# A nanobody against a Butyrivibrio sporulation protein

How does a binder grip a surface where greasy and charged side chains lie side by side? That is the problem posed by our target, a sporulation protein from Butyrivibrio, or possibly one domain of it. Its strands offer hydrophobic groups flanked by lysines and a glutamate, while a nearby loop presents an aspartate that needs hydrogen-bond partners if it is to give up water.

The target sequence: MKEFSPIITIHGNKELYIENFKKIYELRNELVKIMTDESIVNIKGNNLYVEYMNDSDIKIIGNLSEVKLSEV

Our starting nanobody: EVQLLESGGGLVQAGDSLRLSCAASGRTISDYNMGWFRQAPGKEREFVAAIFVIGGVPYYADSVKGRFTISRDNAKNTVYLQMNSLKPEDTAIYYCAANGDIYDVRLSRPSAYDYWGQGTQVTVSS

A model of the two together, with the target as the first chain:
């Protein structure tokens, strides 16, 4: 499988989409942590829910308050 | 070691529904990502659905989205596959599988799963 850089797309404060993620560390209504090859994506908010996922892509919906990229 | 036993297969008509069960023993399913695969004669085993243990997130093959629903009941130590609007092309042996690497998101791959059931036959006639 060809590896690609992660792409993070945010629409307003309601939707966040990650292409090329690698692991899910946390999935709570107020906190989601997603690992990529380049960073851990830390997502804070409320009513956070996975709308869909597959082997490489995930879409989070809800009320987003903070998105922070931290070192892997 | 977890042991998996599928049930609920059978012969149905196109448009019918079936619910498959995967009863687990030896270990609790709350420690595993769980998946359903199917294999038709002369074809490779293909991904149907998985449920990611963190957050309980379901994940489906494109060919079954909107028709099939995966769920788990931790109290009964059982995973289900509700199959609605069945088509002849859904005819296959359906397998339940378990992956103990709970952070692994690549659940469409048979190689991700260490434990497999024996399978249950689903046949959909037109």
């Amino acid at each position: 499988m060809k590896e690609f850089s992660p792409i993070i797309t945010i629409h307003g404060n309601k939707e966040l989409y990650i292409e090329n993620f690698k692991k899910i560390y946390e999935l709570r209504n107020e906190l989601v942590k997603i690992m990529t090859d380049e960073s851990i994506v830390n997502i804070k908010g409320n009513n956070l829910y996975v709308e869909y996922m597959n082997d490489s892509d995930i879409k989070i919906i809800g009320n987003l308050s903070e998105v922070k990229l931290s070192e892997v | 070691e977890v042991q998996l036993l599928e049930s609920g297969g059978g012969l149905v008509q196109a448009g019918d529904s079936l619910r498959l069960s995967c009863a687990a023993s030896g270990r609790t399913i709350s420690d595993y990502n769980m998946g359903w695969f199917r294999q038709a004669p002369g074809k490779e085993r293909e991904f149907v659905a998985a449920i990611f243990v963190i957050g309980g997130v379901p994940y489906y093959a494109d060919s079954v989205k909107g028709r099939f629903t995966i769920s788990r009941d931790n109290a009964k130590n059982t995973v289900y596959l509700q199959m609605n609007s069945l088509k002849p092309e859904d005819t296959a042996i359906y397998y339940c599988a378990a992956n103990g690497d709970i952070y692994d998101v690549r659940l469409s791959r048979p190689s991700a799963y260490d434990y497999w059931g024996q399978g249950t036959q689903v046949t959909v006639s037109s």

Residues are numbered sequentially along each chain, with no antibody scheme. Every structure and every effect of a mutation here is computed, not measured.

At the outset, the binder's CDR2 loop lies across target Ile24, Glu26, Leu27, Val50 and Met53 and reaches target Asn54 and Asp55. Its CDR3 loop covers target Phe21 through Tyr25 and also meets Met53 and Asp55. Each variant is made from, and compared with, the best design so far, which we call the working design.

## CDR2 and its CDR3 neighbours

We begin with binder glycine 55 to aspartate. Predicted recognition of the target is poorer than in the working design. The glycine only grazes target Leu27, and the variant has no reliable placement on the target. A charge may sit badly beside leucine, or the loop may need glycine's backbone freedom.

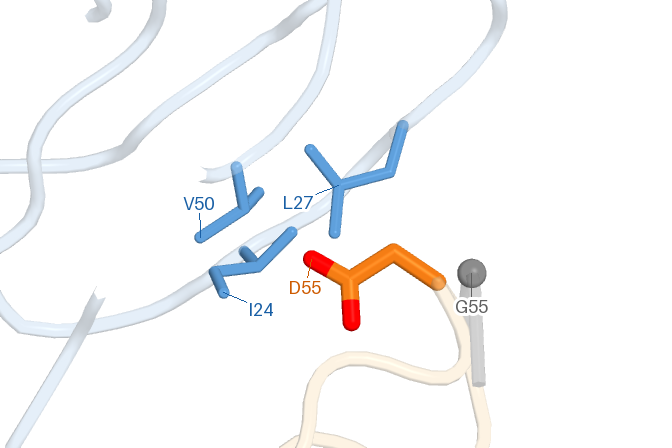
Binder glycine 55 to aspartate, overlaid on the earlier pose near target Ile24, Leu27 and Val50, with the old residue gray, the new one orange and the target blue. Here and below, any dashes link polar atoms that lie close in one sampled model; the description keeps to bonds found in a majority of the models.

If the binder undergoes glycine 55 to alanine, valine 105 to isoleucine and arginine 109 to lysine, the complex is expected to form less readily. Binder Val105 nestles among target Phe21, Lys22, Lys23, Ile24 and Met53, where an extra carbon might crowd it, while binder Arg109 just brushes target Asp55. With no trustworthy pose, we cannot single out a cause.

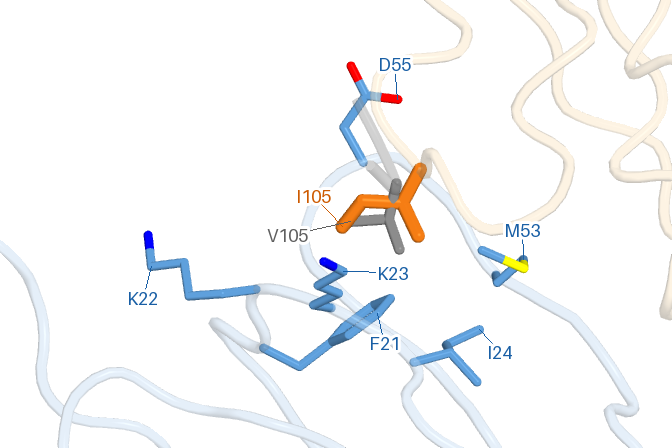
Binder valine 105 to isoleucine, with target Phe21, Lys22, Lys23, Ile24, Met53 and Asp55.

Following tyrosine 59 to glutamine and serine 108 to aspartate, the binder is predicted to bind less tightly. Binder Tyr59 rests against target Met53, Asn54 and Asp55, and both it and binder Ser108 hydrogen-bond to that aspartate. The new pose is uncertain, but removing a ring and bringing one carboxylate toward another are both plausible costs.

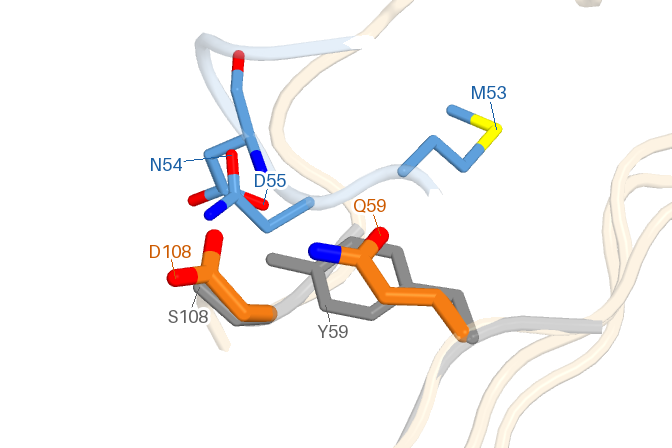
Binder tyrosine 59 to glutamine and serine 108 to aspartate, overlaid on the earlier pose beside target Met53, Asn54 and Asp55.

## The strand from Lys23 to Tyr25 and its surroundings

The computed effect of binder tyrosine 103 to proline, with arginine 109 to tyrosine, is negative. Binder Tyr103 lies against target Lys23 and Tyr25, and no dependable pose survives the pair of mutations. Proline removes both the aromatic surface and the backbone NH, either of which could matter alongside a strand.

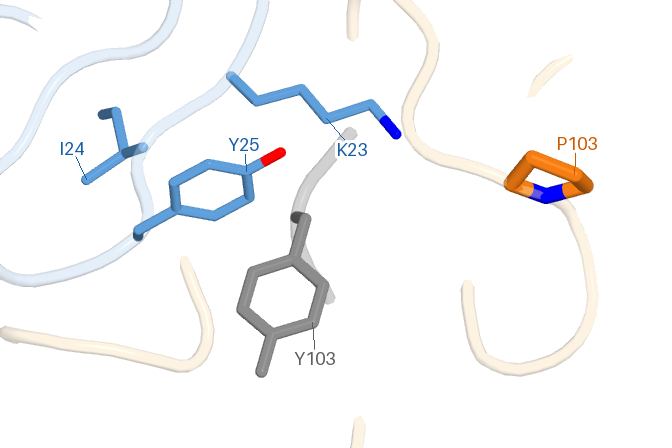
Binder tyrosine 103 to proline, overlaid on the earlier pose with target Lys23, Ile24 and Tyr25.

Tyrosine 103 to valine, on its own, leaves the binder's predicted hold looser. The pose is again unresolved, but this time we can blame one position. A short, branched side chain probably cannot cover target Lys23 and Tyr25 as a flat ring does.

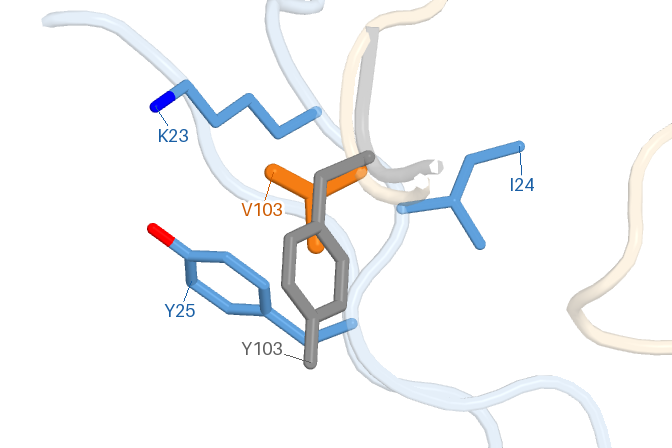
Binder tyrosine 103 to valine, with target Lys23, Ile24 and Tyr25.

In the variant with binder glycine 100 to arginine and arginine 106 to glycine, predicted recognition improves, and this becomes the working design. Position 100 makes no lasting target contact before or after. Binder Arg106 leans on target Asp55, which the glycine scarcely reaches, yet binder Tyr103 gains a backbone-to-backbone hydrogen bond with target Ile24. Perhaps CDR3 settles better against the strand, though neither mutation can take the credit alone.

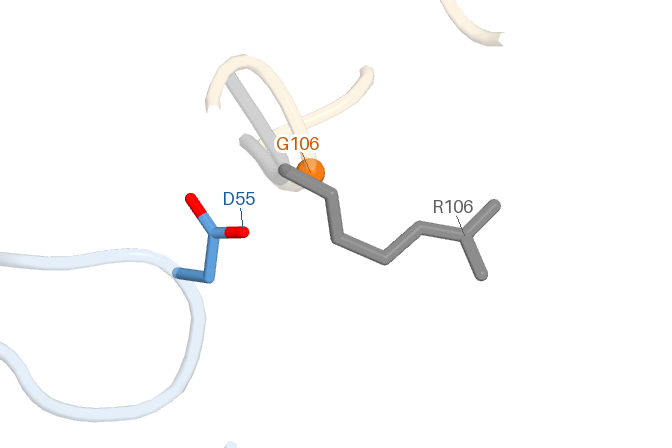
Binder arginine 106 to glycine, beside target Asp55.

With binder tyrosine 103 to phenylalanine and leucine 107 to histidine, the complex is expected to form far less readily. Binder Tyr103 bonds to the strand, and binder Leu107 hydrogen-bonds through its backbone to target Asp55. The variant cannot be placed with confidence, so the cause could be the missing hydroxyl, the replaced leucine or both.

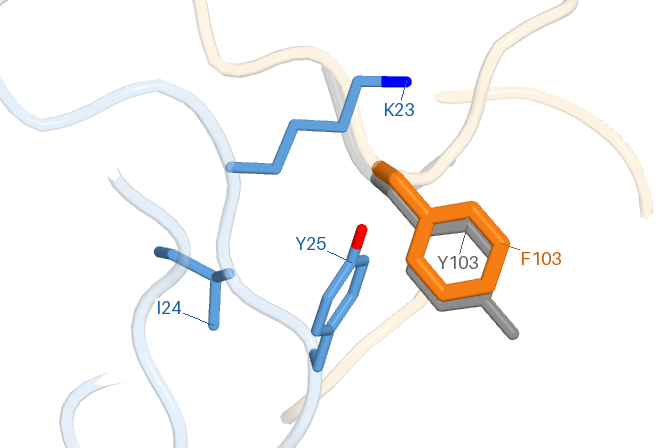
Binder tyrosine 103 to phenylalanine, with target Lys23, Ile24 and Tyr25.

Following phenylalanine 52 to leucine, the binder is predicted to bind more tightly, and we carry the mutation forward. In the preceding design, binder Phe52 touches target Ile24 and Met53, whereas leucine keeps only Met53. Meanwhile, binder Ile54 picks up target Tyr25, and binder Val105 trades target Lys22 for Met53. The smaller side chain seems to let its neighbours fit the hydrophobic patch better.

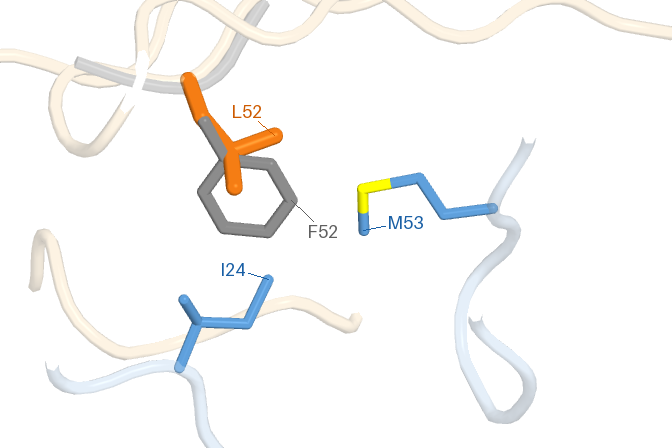
Binder phenylalanine 52 to leucine, with target Ile24 and Met53.

## Around target Asp55 and Met53

The computed effect of binder glycine 106 to arginine, with serine 108 to leucine, is strongly negative. Binder Gly106 only skims target Asp55, but Ser108 bonds to it through both backbone and side chain. No credible pose emerges. Leucine cannot supply the hydroxyl, and the returning arginine may undo the earlier adjustment of the loop.

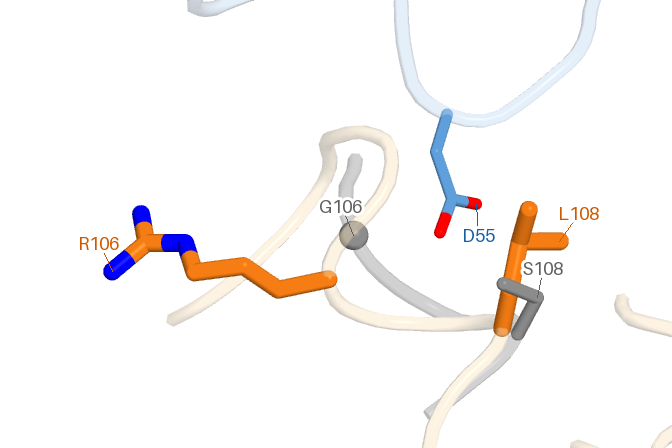
Binder serine 108 to leucine and glycine 106 to arginine, overlaid on the earlier pose at target Asp55.

Binder tyrosine 103 to histidine, with arginine 109 to tyrosine, leaves the predicted hold about as it was, and the working design stands. Histidine preserves the packing on target Lys23 and Tyr25 and hydrogen-bonds to the backbone of target Ile24, although binder Val105 loses target Met53. Position 109 still only brushes target Asp55. A polar ring appears acceptable at 103, and this result points to proline as the likelier problem in the earlier variant containing Tyr109.

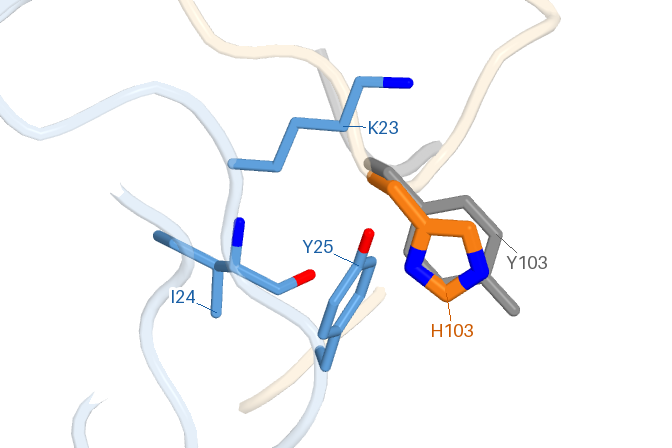
Binder tyrosine 103 to histidine, with target Lys23, Ile24 and Tyr25.

In the variant with binder valine 57 to tryptophan, glycine 106 to asparagine and arginine 109 to leucine, predicted recognition is far poorer. Binder Val57 fits against target Val50 and Met53, while the other two lie at the fringe of target Asp55. Tryptophan may be too bulky here, but three mutations and an uncertain pose leave that a guess.

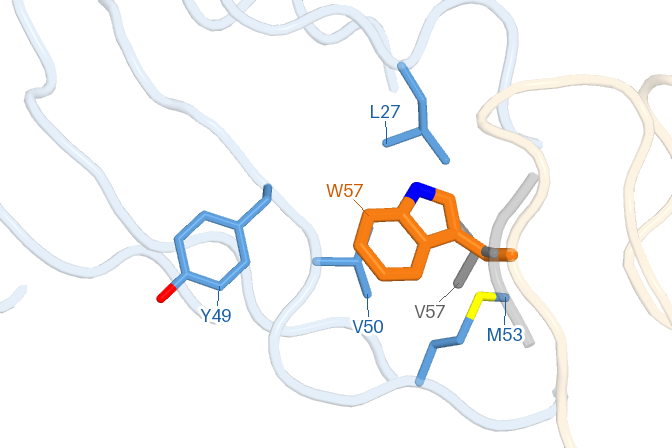
Binder valine 57 to tryptophan, with target Leu27, Tyr49, Val50 and Met53.

If the binder undergoes leucine 107 to phenylalanine, the complex is expected to form much less readily. Leucine's bond to target Asp55 comes from the backbone, which phenylalanine shares, yet the pose becomes unreliable. The contacts alone do not explain this. The leucine side chain may help position the loop, which would also fit the histidine result.

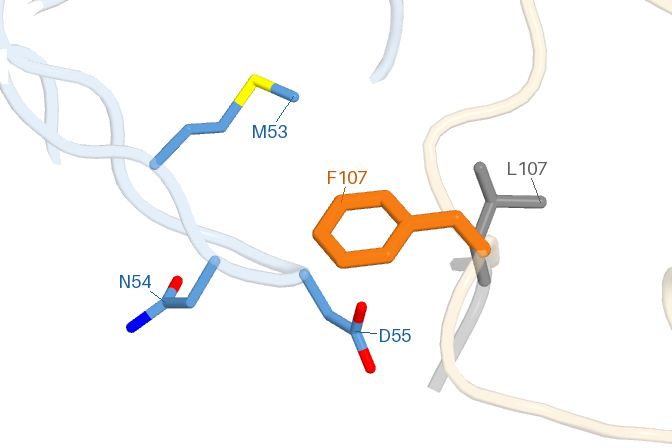
Binder leucine 107 to phenylalanine, near target Met53, Asn54 and Asp55.

## The rim and the loop contacts within it

Following glycine 56 to asparagine, asparagine 99 to alanine and aspartate 104 to alanine, the binder is predicted to bind more tightly, and all three enter the working design. None of the old residues touches the target consistently, and among the new ones only Ala104 grazes target Lys23. Binder Val105 exchanges target Met53 for Asp55. The gain may come from loop shape, but the contacts neither explain it nor assign it to one mutation.

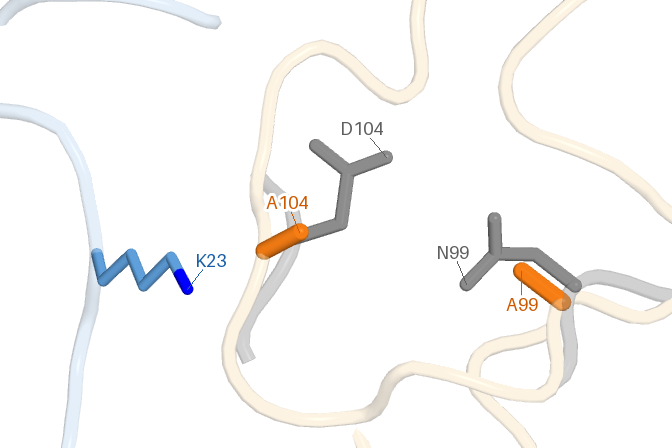
Binder aspartate 104 to alanine and asparagine 99 to alanine, with target Lys23.

The computed effect of binder glycine 55 to asparagine is strongly negative. Asparagine actually packs against target Leu27, which glycine hardly reaches, so added contact is no guarantee of improvement. Charged, small and neutral polar replacements have now all appeared in poorer variants, suggesting that this spot needs glycine's flexibility or tiny size.

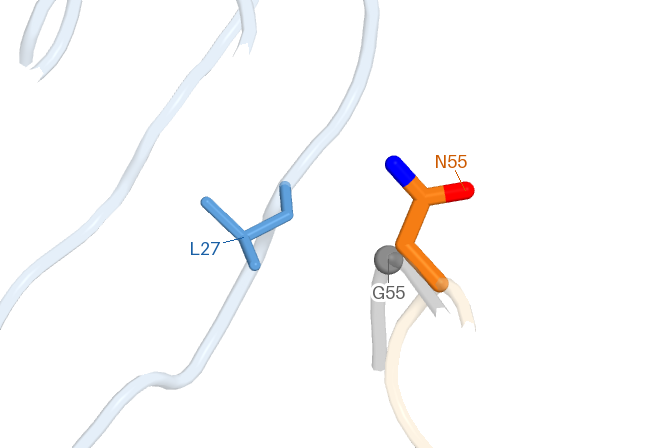
Binder glycine 55 to asparagine, beside target Leu27.

Binder tyrosine 59 to aspartate, with leucine 107 to arginine, leaves the predicted hold much looser. Both original residues hydrogen-bond to target Asp55, and the tyrosine also covers target Met53 and Asn54. The variant finds no convincing pose. Aspartate could repel the target's carboxylate, and any attraction from arginine seems unable to offset the losses.

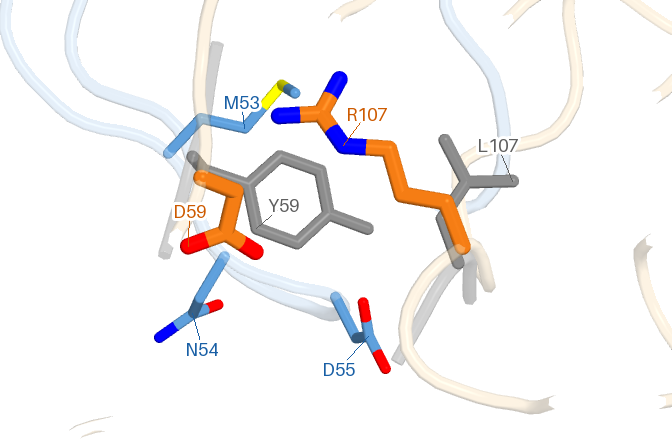
Binder tyrosine 59 to aspartate and leucine 107 to arginine, overlaid on the earlier pose with target Met53, Asn54 and Asp55.

In the binder's isoleucine 29 to valine variant, predicted recognition is about equal to that of the working design, which we keep. Neither side chain at this CDR1 position makes steady contact with the target, so trimming one carbon understandably matters little.

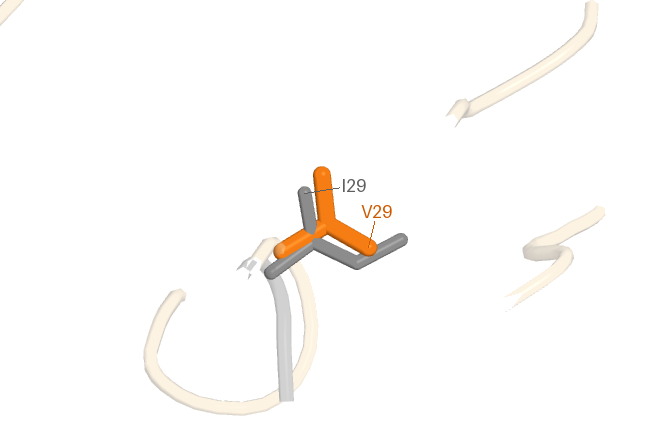
Binder isoleucine 29 to valine, with no target residue close enough to draw.

With binder tyrosine 103 to methionine and glycine 106 to asparagine, the complex is expected to form far less readily. Binder Tyr103 rests on target Tyr25 and bonds to the backbone of target Ile24, while Gly106 skirts target Asp55. No reliable pose remains. Losing the ring may hurt, as may filling position 106, and we cannot separate the two.

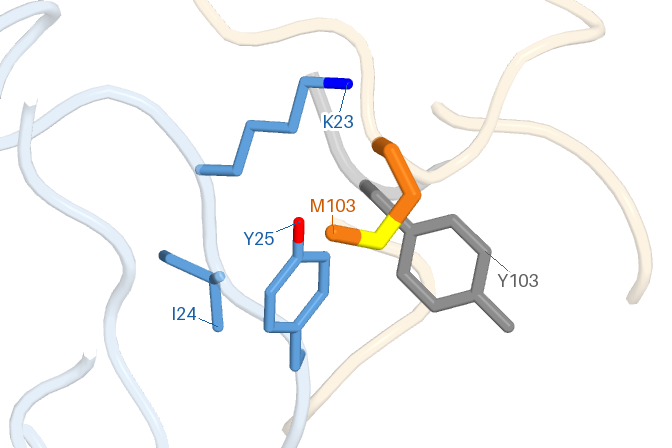
Binder tyrosine 103 to methionine, overlaid on the earlier pose with target Lys23, Ile24 and Tyr25.

## What this target wants

The best design overall carries Leu52, Asn56, Ala99, Arg100, Ala104 and Gly106. It is predicted to bind far better than the starting nanobody, although its modelled interface is only moderately confident.

Its sequence: EVQLLESGGGLVQAGDSLRLSCAASGRTISDYNMGWFRQAPGKEREFVAAILVIGNVPYYADSVKGRFTISRDNAKNTVYLQMNSLKPEDTAIYYCAAARDIYAVGLSRPSAYDYWGQGTQVTVSS

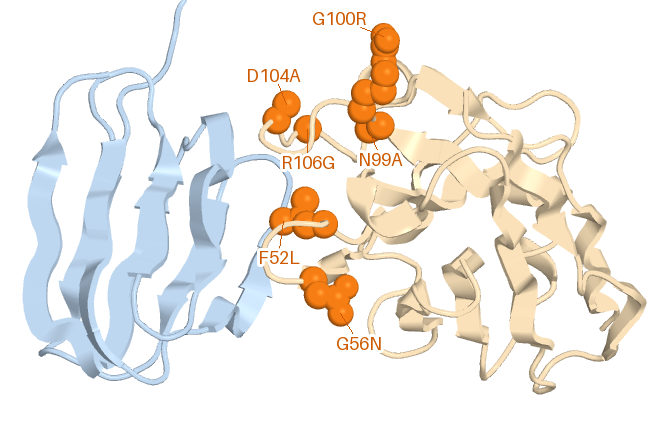
The final complex, with the target pale blue, the binder pale orange and the side chains that differ from the start as orange spheres.

The predictions favor compact hydrophobic side chains over the target's strands: binder Leu52 on target Met53, Ile54 across target Ile24 to Leu27, Val57 on target Val50 and Met53, and Val105 against target Phe21, Ile24 and Asp55. At binder position 103 they favor a polar ring, tyrosine or histidine, lying on target Tyr25 with a backbone bond to target Ile24.

Around target Asp55, they favor neutral hydrogen-bond donors, supplied by binder Tyr59, Ser108 and the backbone of Leu107. They also favor glycine at binder position 55 and, less certainly, at 106.

The clearest things to avoid in the binder are a side chain at 55, valine at 103 and phenylalanine at 107. Variants with combined mutations also caution against added bulk at 57 or 105, and against acidic or greasy replacements for the donors facing target Asp55.